Changing a nanobody at its interface with a TetR family regulator

The starting design is a nanobody of 114 residues, modelled against the C-terminal domain-containing protein of a TetR family transcriptional regulator from Neobacillus.

Target sequence: MRVPFARFFDYIYENRKFFSILFENKSIETNLFNLIKNLIETRRNNKQKELPKSYVSIDILTASLMGIIIWWIKDGIHYSSEYIANQISLMYK

Starting nanobody: QVQLQESGGGLVQAGGSLRLSCAASGSIFSSDIVGWYRQAPGKQREFVAISNGVLTGYAGSVKGRFTISRDNAKNTVYLQMNSLEPEDTAVYYCNVHTKSGDYWGQGTQVTVSA

A model of the two together, with the target as the first chain:
């Protein structure tokens, strides 16, 4: 079964030229930030049977994932979308 | 091969609006990346707006005032510019990234007076 992030990261990779231009020019697409935030919220809701005593802020998680994607497109593009999605899944259990 | 021609530039007072058009001679596919850039005298060309047909991005200085759009049936890209400021004065260039290459128009002058 594919990790939930894999389809999202496939999209980023397929459109990497667009994202490279966007990030190079310090243009933050409001829709991308919100898409990442919604992805994290959906994943968190699907894991509600795991009831941790505290959650890291959605905003902090969104910001961290945005930073990983910016690094990936700028310097890490030799890693596949599958590799990136898997690494992030390991980080955000 | 794609040839691009911008139009709609001109002189406008601060606070005014203009709509720039960029007509393409070849087909623009929905997945092609379209953009607008501008160059003021003595400055380097700078990014204004970009779209891949699904997502858009804007330079911080124009966000909320400018809107990029396209009409694929007319092979035309638009830049709606509202609340114009003298600092928006520049030659505006249309840009298309396709599988076959990157194409640029010759530019249209926008002048915003105080």
């Amino acid at each position: 079964m594919r990790v939930p992030f894999a389809r999202f990261f496939d999209y980023i990779y397929e459109n990497r030229k667009f994202f490279s231009i966007l990030f190079e020019n310090k243009s933050i697409e409001t829709n991308l930030f919100n898409l990442i935030k919604n992805l994290i919220e959906t994943r968190r809701n699907n894991k509600q049977k795991e009831l941790p005593k505290s959650y890291v802020s959605i905003d902090i998680l969104t910001a961290s994932l945005m930073g990983i994607i910016i690094w990936w497109i700028k310097d890490g593009i030799h890693y596949s979308s599958e590799y990136i999605a898997n690494q992030i899944s390991l980080m955000y259990k | 091969q794609v040839q691009l021609q911008e139009s709609g530039g001109g002189l406008v007072q601060a606070g005014g609006s203009l709509r720039l058009s960029c007509a393409a001679s070849g087909s623009i596919f929905s997945s092609d990346i379209v953009g607008w850039y501008r160059q003021a005298p003595g400055k380097q060309r700078e990014f204004v707006a970009i779209s891949n047909g699904v997502l858009t991005g804007y330079a911080g200085s124009v966000k909320g005032r400018f809107t990029i759009s396209r009409d694929n049936a007319k092979n035309t890209v638009y830049l709606q510019m509202n609340s114009l400021e003298p600092e928006d004065t520049a030659v505006y260039y249309c840009n298309v990234h396709t599988k076959s290459g990157d194409y640029w128009g010759q530019g249209t002058q926008v002048t915003v007076s105080a």

Residues are numbered sequentially along each chain, without an antibody numbering scheme. All structures and effects here are computed, coming from comparisons of predicted interfaces rather than from measurements.

The nanobody sits against a helical stretch of the target and the loop that follows. In CDR2, Ile50 rests on the target's Phe18 and Ile21, and Leu55 on its Phe18 and Phe19. The binder's Asn52 lies against Phe18 and hydrogen-bonds to the target's Tyr11, while its Tyr58 makes a backbone hydrogen bond to the target's Ser27. Ile33 of CDR1 meets the target's Lys17 and Phe18, His97 of CDR3 meets Lys17 and Ile21, and the framework's Phe47 meets Asn25. Each trial changes the best design so far, called the incumbent, and is compared with it.

Trial 1 makes the change T56G in CDR2, and the predicted effect is neutral. The binder's Thr56 only grazes the target's Phe18 and Glu29, and glycine stays in similarly faint contact with these and with Leu22. Removing the side chain seems to cost little in this pose. The starting design remains the incumbent.

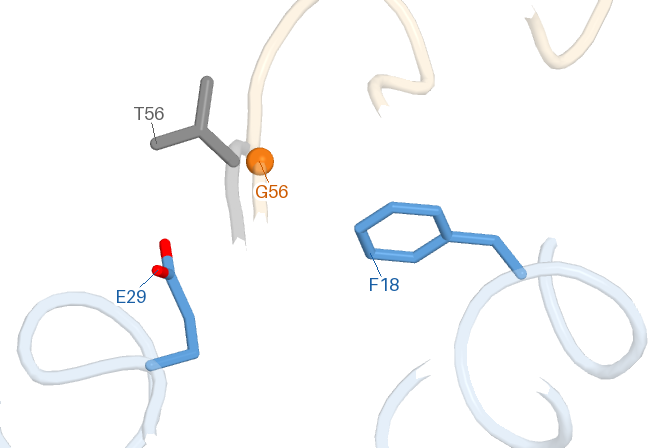
T56G beside the target's Phe18 and Glu29, with the old side chain in gray, the new residue in orange and the target's residues in blue. In every panel, a dashed line is a polar contact in that particular model; the text goes by what most predictions agree on, which may be fewer bonds.

Trial 2 tries T56H, which is expected to bind about as well as the incumbent. Histidine offers a ring and hydrogen-bonding nitrogens, yet it merely brushes the target's Phe18, Leu22 and Glu29, as glycine does. The extra bulk apparently finds nothing to engage, and the change is set aside.

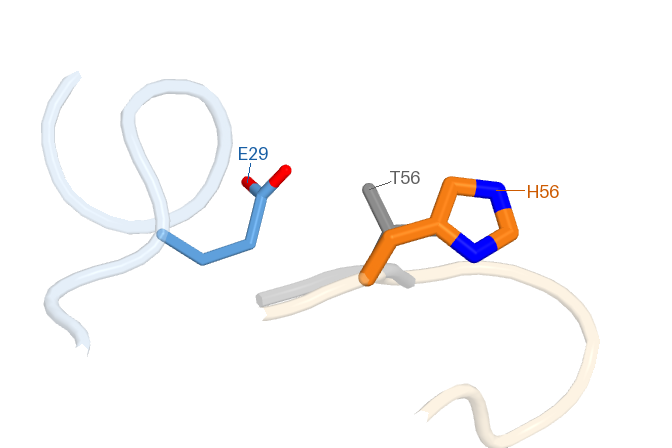
T56H shown with the target's Glu29.

In trial 3, N52D has a strongly negative predicted effect. The binder's Asn52 bonds to the target's Tyr11 and lies against Phe18, whereas the aspartate variant cannot be placed reliably on the target. The two side chains are nearly the same shape, so the likely trouble is a negative charge next to an aromatic surface and near the target's Glu14. Asparagine stays.

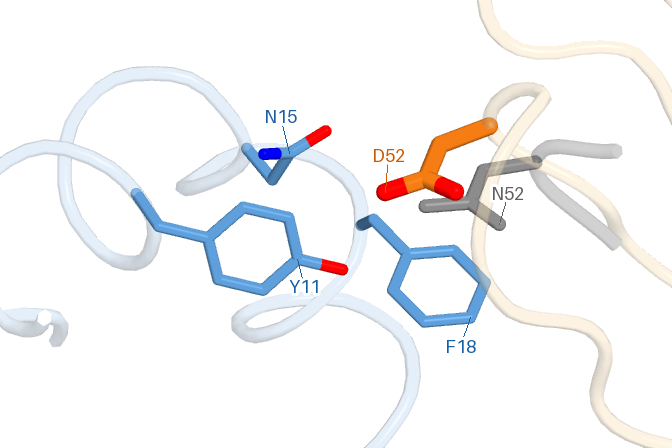
N52D with the target's Tyr11, Asn15 and Phe18.

Trial 4 introduces T56S, with essentially no predicted effect. Serine makes a backbone hydrogen bond to the target's Glu29, which threonine only skims. A new hydrogen bond need not be a net gain, since polar groups give up bonds to water to form it. The incumbent is unchanged.

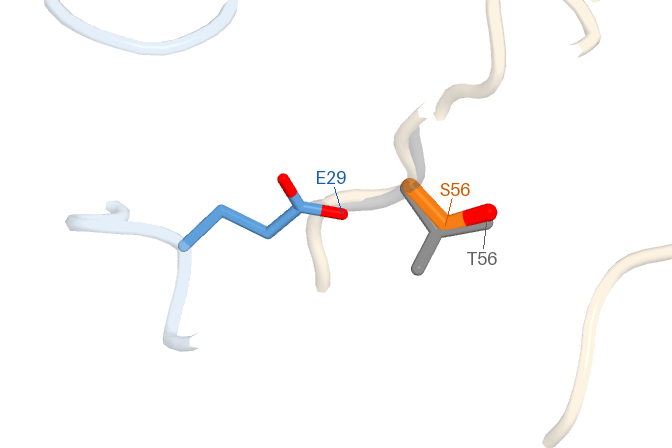
T56S next to the target's Glu29.

Trial 5 brings S51R to CDR2, and the variant is expected to be a stronger binder. Serine and arginine alike have only marginal contact with the target's Phe18, so the differences lie elsewhere. The binder's Ile33 gains contact with the target's Ile21, and its Phe47 and Ile50 both reach Leu22. The binder's Asn52 loses its bond to Tyr11 and now bonds to Asn15, and Thr56 engages the target's Thr30. Arginine may act indirectly, settling CDR2 so that more nonpolar surface is covered. This variant becomes the incumbent.

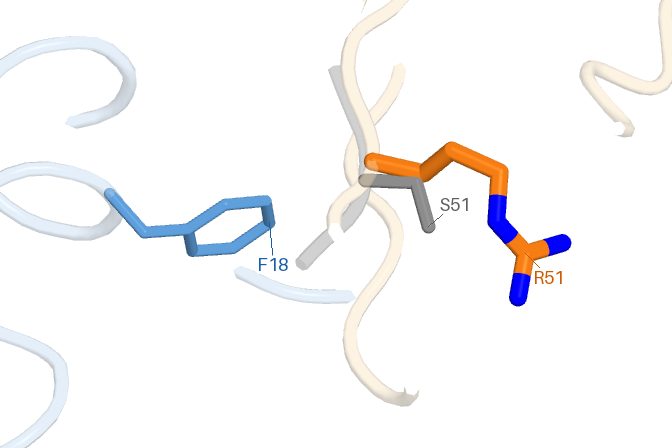
S51R and the target's Phe18.

Trial 6 makes T56A, and the predicted effect is negative. In the new incumbent, Thr56 is tied to the target's Thr30 by both backbone and side-chain hydrogen bonds. Alanine has no hydroxyl, loses the backbone bonds too, and keeps only a glancing contact with the target's Phe18. A position that was indifferent in the starting pose evidently matters once it engages the loop. Threonine is retained.

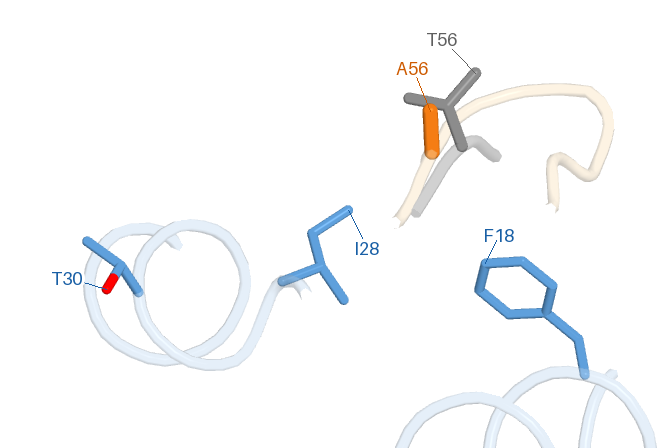
T56A with the target's Phe18, Ile28 and Thr30.

Trial 7 combines L55Y in CDR2 with H97L in CDR3, giving what is expected to be a much weaker binder. The incumbent's Leu55 nestles among the target's Tyr11, Asn15, Phe18, Phe19 and Glu29, and its His97 rests on Ile21. With both replaced, no dependable binding pose emerges. Tyrosine may be too large for the space leucine fills, but this trial cannot separate the two changes. Neither is carried forward.

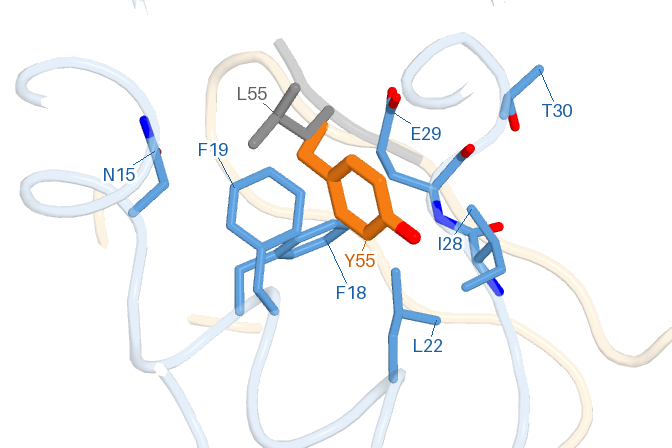
L55Y, with the variant laid onto the earlier design's pose, among the target's Asn15, Phe18, Phe19, Leu22, Ile28, Glu29 and Thr30.

Trial 8 tests L55H alone, and the predicted effect is strongly negative. Histidine hydrogen-bonds to the target's Tyr11 and keeps Phe18, but trades leucine's other neighbors for the target's Leu35 and Leu39. The binder's Phe47 and Ile50 lose the target's Leu22, with Phe47 moving to Ile28, and Thr56 loses its backbone-to-backbone bond with Thr30. A flat, polar ring seems to fit this largely aromatic site poorly enough to shift the whole interface. Leu55 stays.

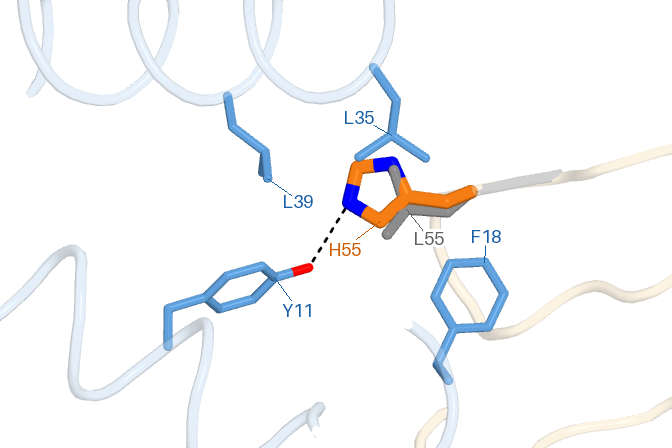
L55H, with the old binder laid onto the new pose, beside the target's Tyr11, Phe18, Leu35 and Leu39.

With G57S in CDR2, trial 9 is expected to yield a weaker binder. The binder's Gly57 lies lightly against the target's Phe18, Leu22, Ile28 and Thr30, and serine presses more firmly on Phe18 and Leu22. However, the binder's Phe47 swaps Leu22 for the target's Ser27, Leu55 loses Glu29, and Thr56 loses its backbone-to-backbone bond with Thr30. Even a small side chain may act as a wedge here, so the incumbent keeps its glycine.

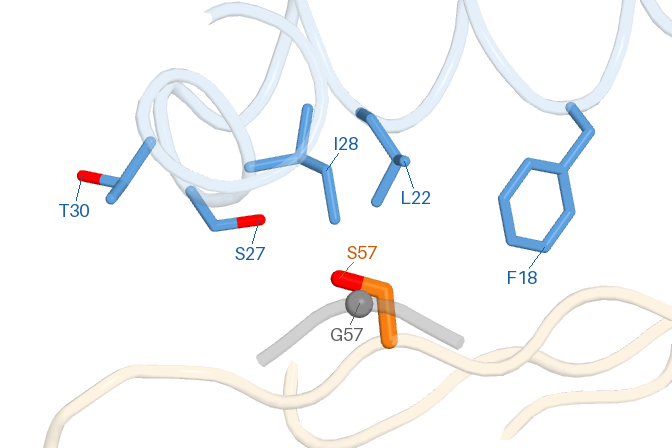
G57S among the target's Phe18, Leu22, Ser27, Ile28 and Thr30.

Trial 10 makes N52K, and the predicted effect is positive. Lysine preserves asparagine's hydrogen bond to the target's Asn15 and also lies against Phe18. Its long carbon chain suits an aromatic neighbor, and its positive charge may be welcome near the target's Glu14, although no salt bridge appears. A preference for positive charge would also fit the poor showing of aspartate. Lys52 joins Arg51 in the incumbent.

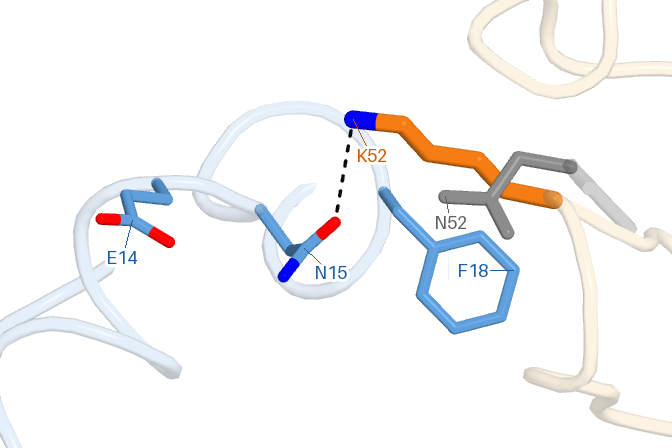
N52K with the target's Glu14, Asn15 and Phe18.

The change in trial 11 is I50Y, whose predicted effect is strongly negative. The binder's Ile50 sits on the nonpolar patch formed by the target's Phe18, Ile21 and Leu22, and the tyrosine variant finds no convincing placement. A long, rigid ring with a polar tip probably cannot fit where this aliphatic side chain does. The change is dropped.

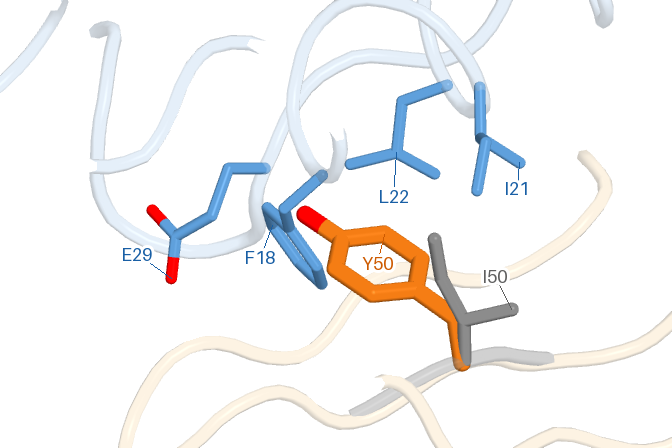
I50Y, with the variant laid onto the earlier design's pose, near the target's Phe18, Ile21, Leu22 and Glu29.

Trial 12 pairs I50L with H97L, and the result is expected to be a stronger binder. Leu50 meets the same target residues as isoleucine, namely Phe18, Ile21 and Leu22, and Leu97 rests on the target's Lys17, as histidine does in the incumbent. The contacts therefore do not explain the gain. Different branching at position 50 or a less polar residue at 97 could help, but neither can take the credit alone. Both enter the incumbent. Leu97 being acceptable here suggests that L55Y was the main problem in trial 7.

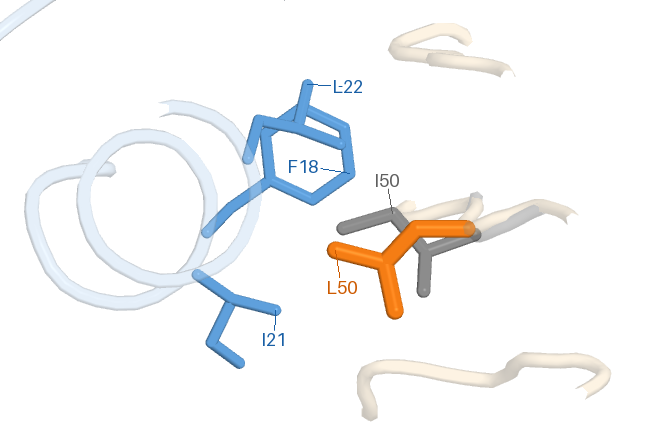
I50L against the target's Phe18, Ile21 and Leu22.

Trial 13 applies R51W, for a predicted effect that is about neutral. Tryptophan, like arginine, hardly reaches the target's Phe18. Since a large uncharged residue does about as well, arginine's advantage over serine may come from size or an influence on CDR2 shape more than from charge. The incumbent keeps Arg51.

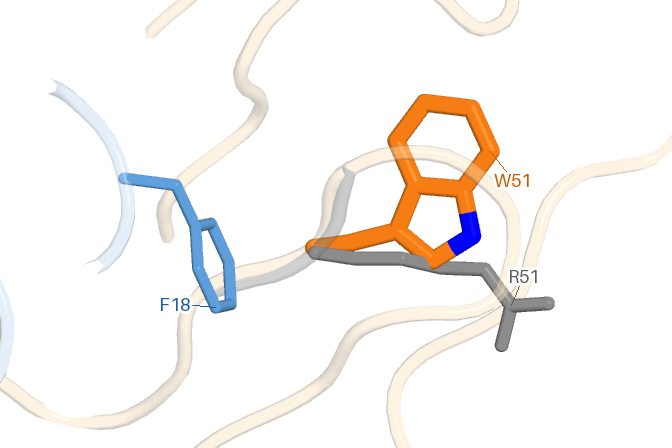
R51W and the target's Phe18.

In trial 14, L55V and Y58S together are expected to make a much weaker binder. The incumbent's Leu55 spans the target's Tyr11, Asn15, Phe18, Phe19 and Glu29, and its Tyr58 has a backbone hydrogen bond to the target's Ser27. The variant has no trustworthy pose. Valine may be too short to fill leucine's place, and serine removes most of the bulk at position 58, so either could be responsible. Both are discarded.

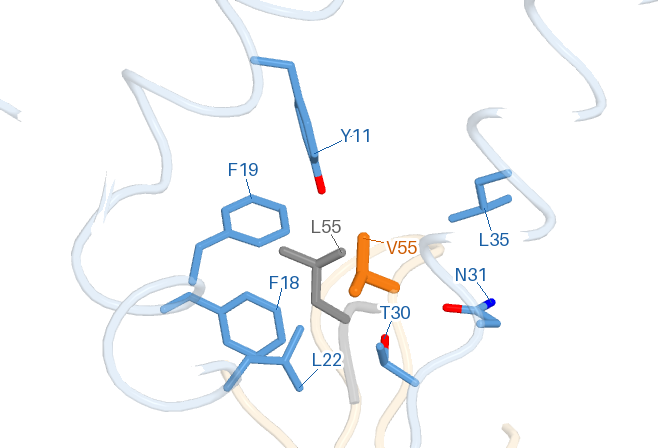
L55V with the target's Tyr11, Phe18, Phe19, Leu22, Thr30, Asn31 and Leu35.

Trial 15 makes Y58L, and predicted binding stays about level. Leucine keeps the backbone hydrogen bond that tyrosine makes to the target's Ser27. The aromatic ring and its hydroxyl thus appear dispensable, though this does not show that a residue as small as serine would do. Tyr58 remains in the incumbent.

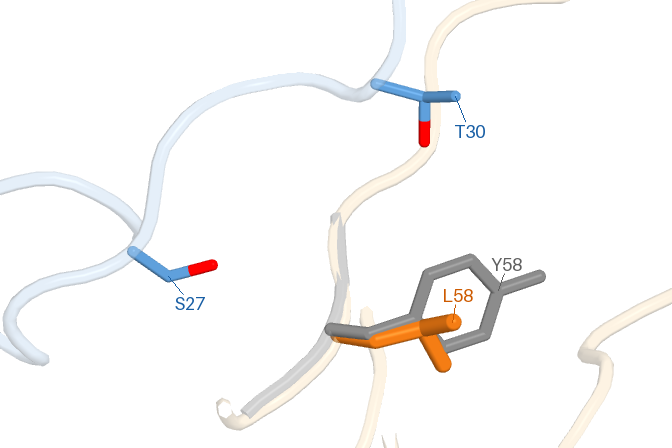
Y58L beside the target's Ser27 and Thr30.

Trial 16 combines K52N with T56S, and the predicted effect is negative. Asparagine, like lysine, bonds to the target's Asn15 and contacts Phe18, so what is lost there may be the charge. Ser56 keeps the backbone bonds with the target's Thr30 but lacks threonine's side-chain bond to it and the backbone bond to Glu29. Undoing the gain of trial 10 and loosening the hold on the loop could each contribute. The incumbent stands.

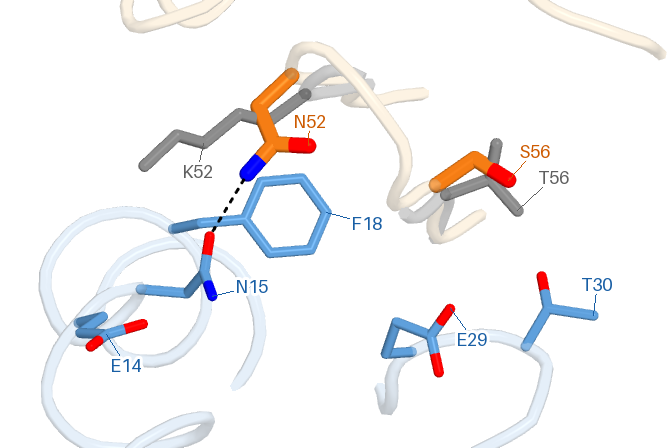
T56S and K52N with the target's Glu14, Asn15, Phe18, Glu29 and Thr30.

The best design overall is that of trial 12, carrying I50L, S51R, N52K and H97L. It is expected to be a much stronger binder than the starting nanobody, and its interface is predicted with confidence.

Final nanobody: QVQLQESGGGLVQAGGSLRLSCAASGSIFSSDIVGWYRQAPGKQREFVALRKGVLTGYAGSVKGRFTISRDNAKNTVYLQMNSLEPEDTAVYYCNVLTKSGDYWGQGTQVTVSA

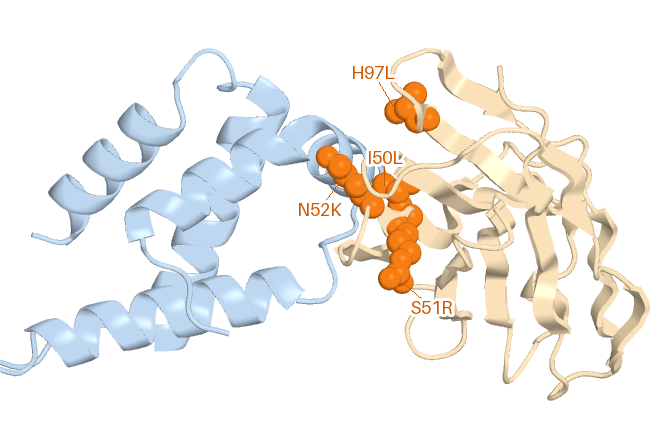
The whole final complex, with the target in pale blue, the binder in pale orange and the side chains that differ from the start as orange spheres.

For this target, the predictions favor covering the helical surface around its Phe18, Ile21 and Leu22 with well-fitted nonpolar side chains, supplied by the binder's Ile33, Phe47 and Leu50, with Leu97 alongside on the target's Lys17. They favor leucine at binder position 55, against the target's Tyr11, Phe18 and Phe19, and lysine at 52, bonding to its Asn15. The target's loop is best held by threonine at binder position 56, bonding to Glu29 and Thr30, with glycine at 57 leaving room and tyrosine or leucine at 58 keeping the backbone bond to Ser27. Position 51 appears to prefer a large residue despite making little direct contact. The predictions weigh against tyrosine at 50, negative charge at 52, replacing leucine at 55, stripping the hydroxyl from 56 once it engages the loop, and crowding position 57.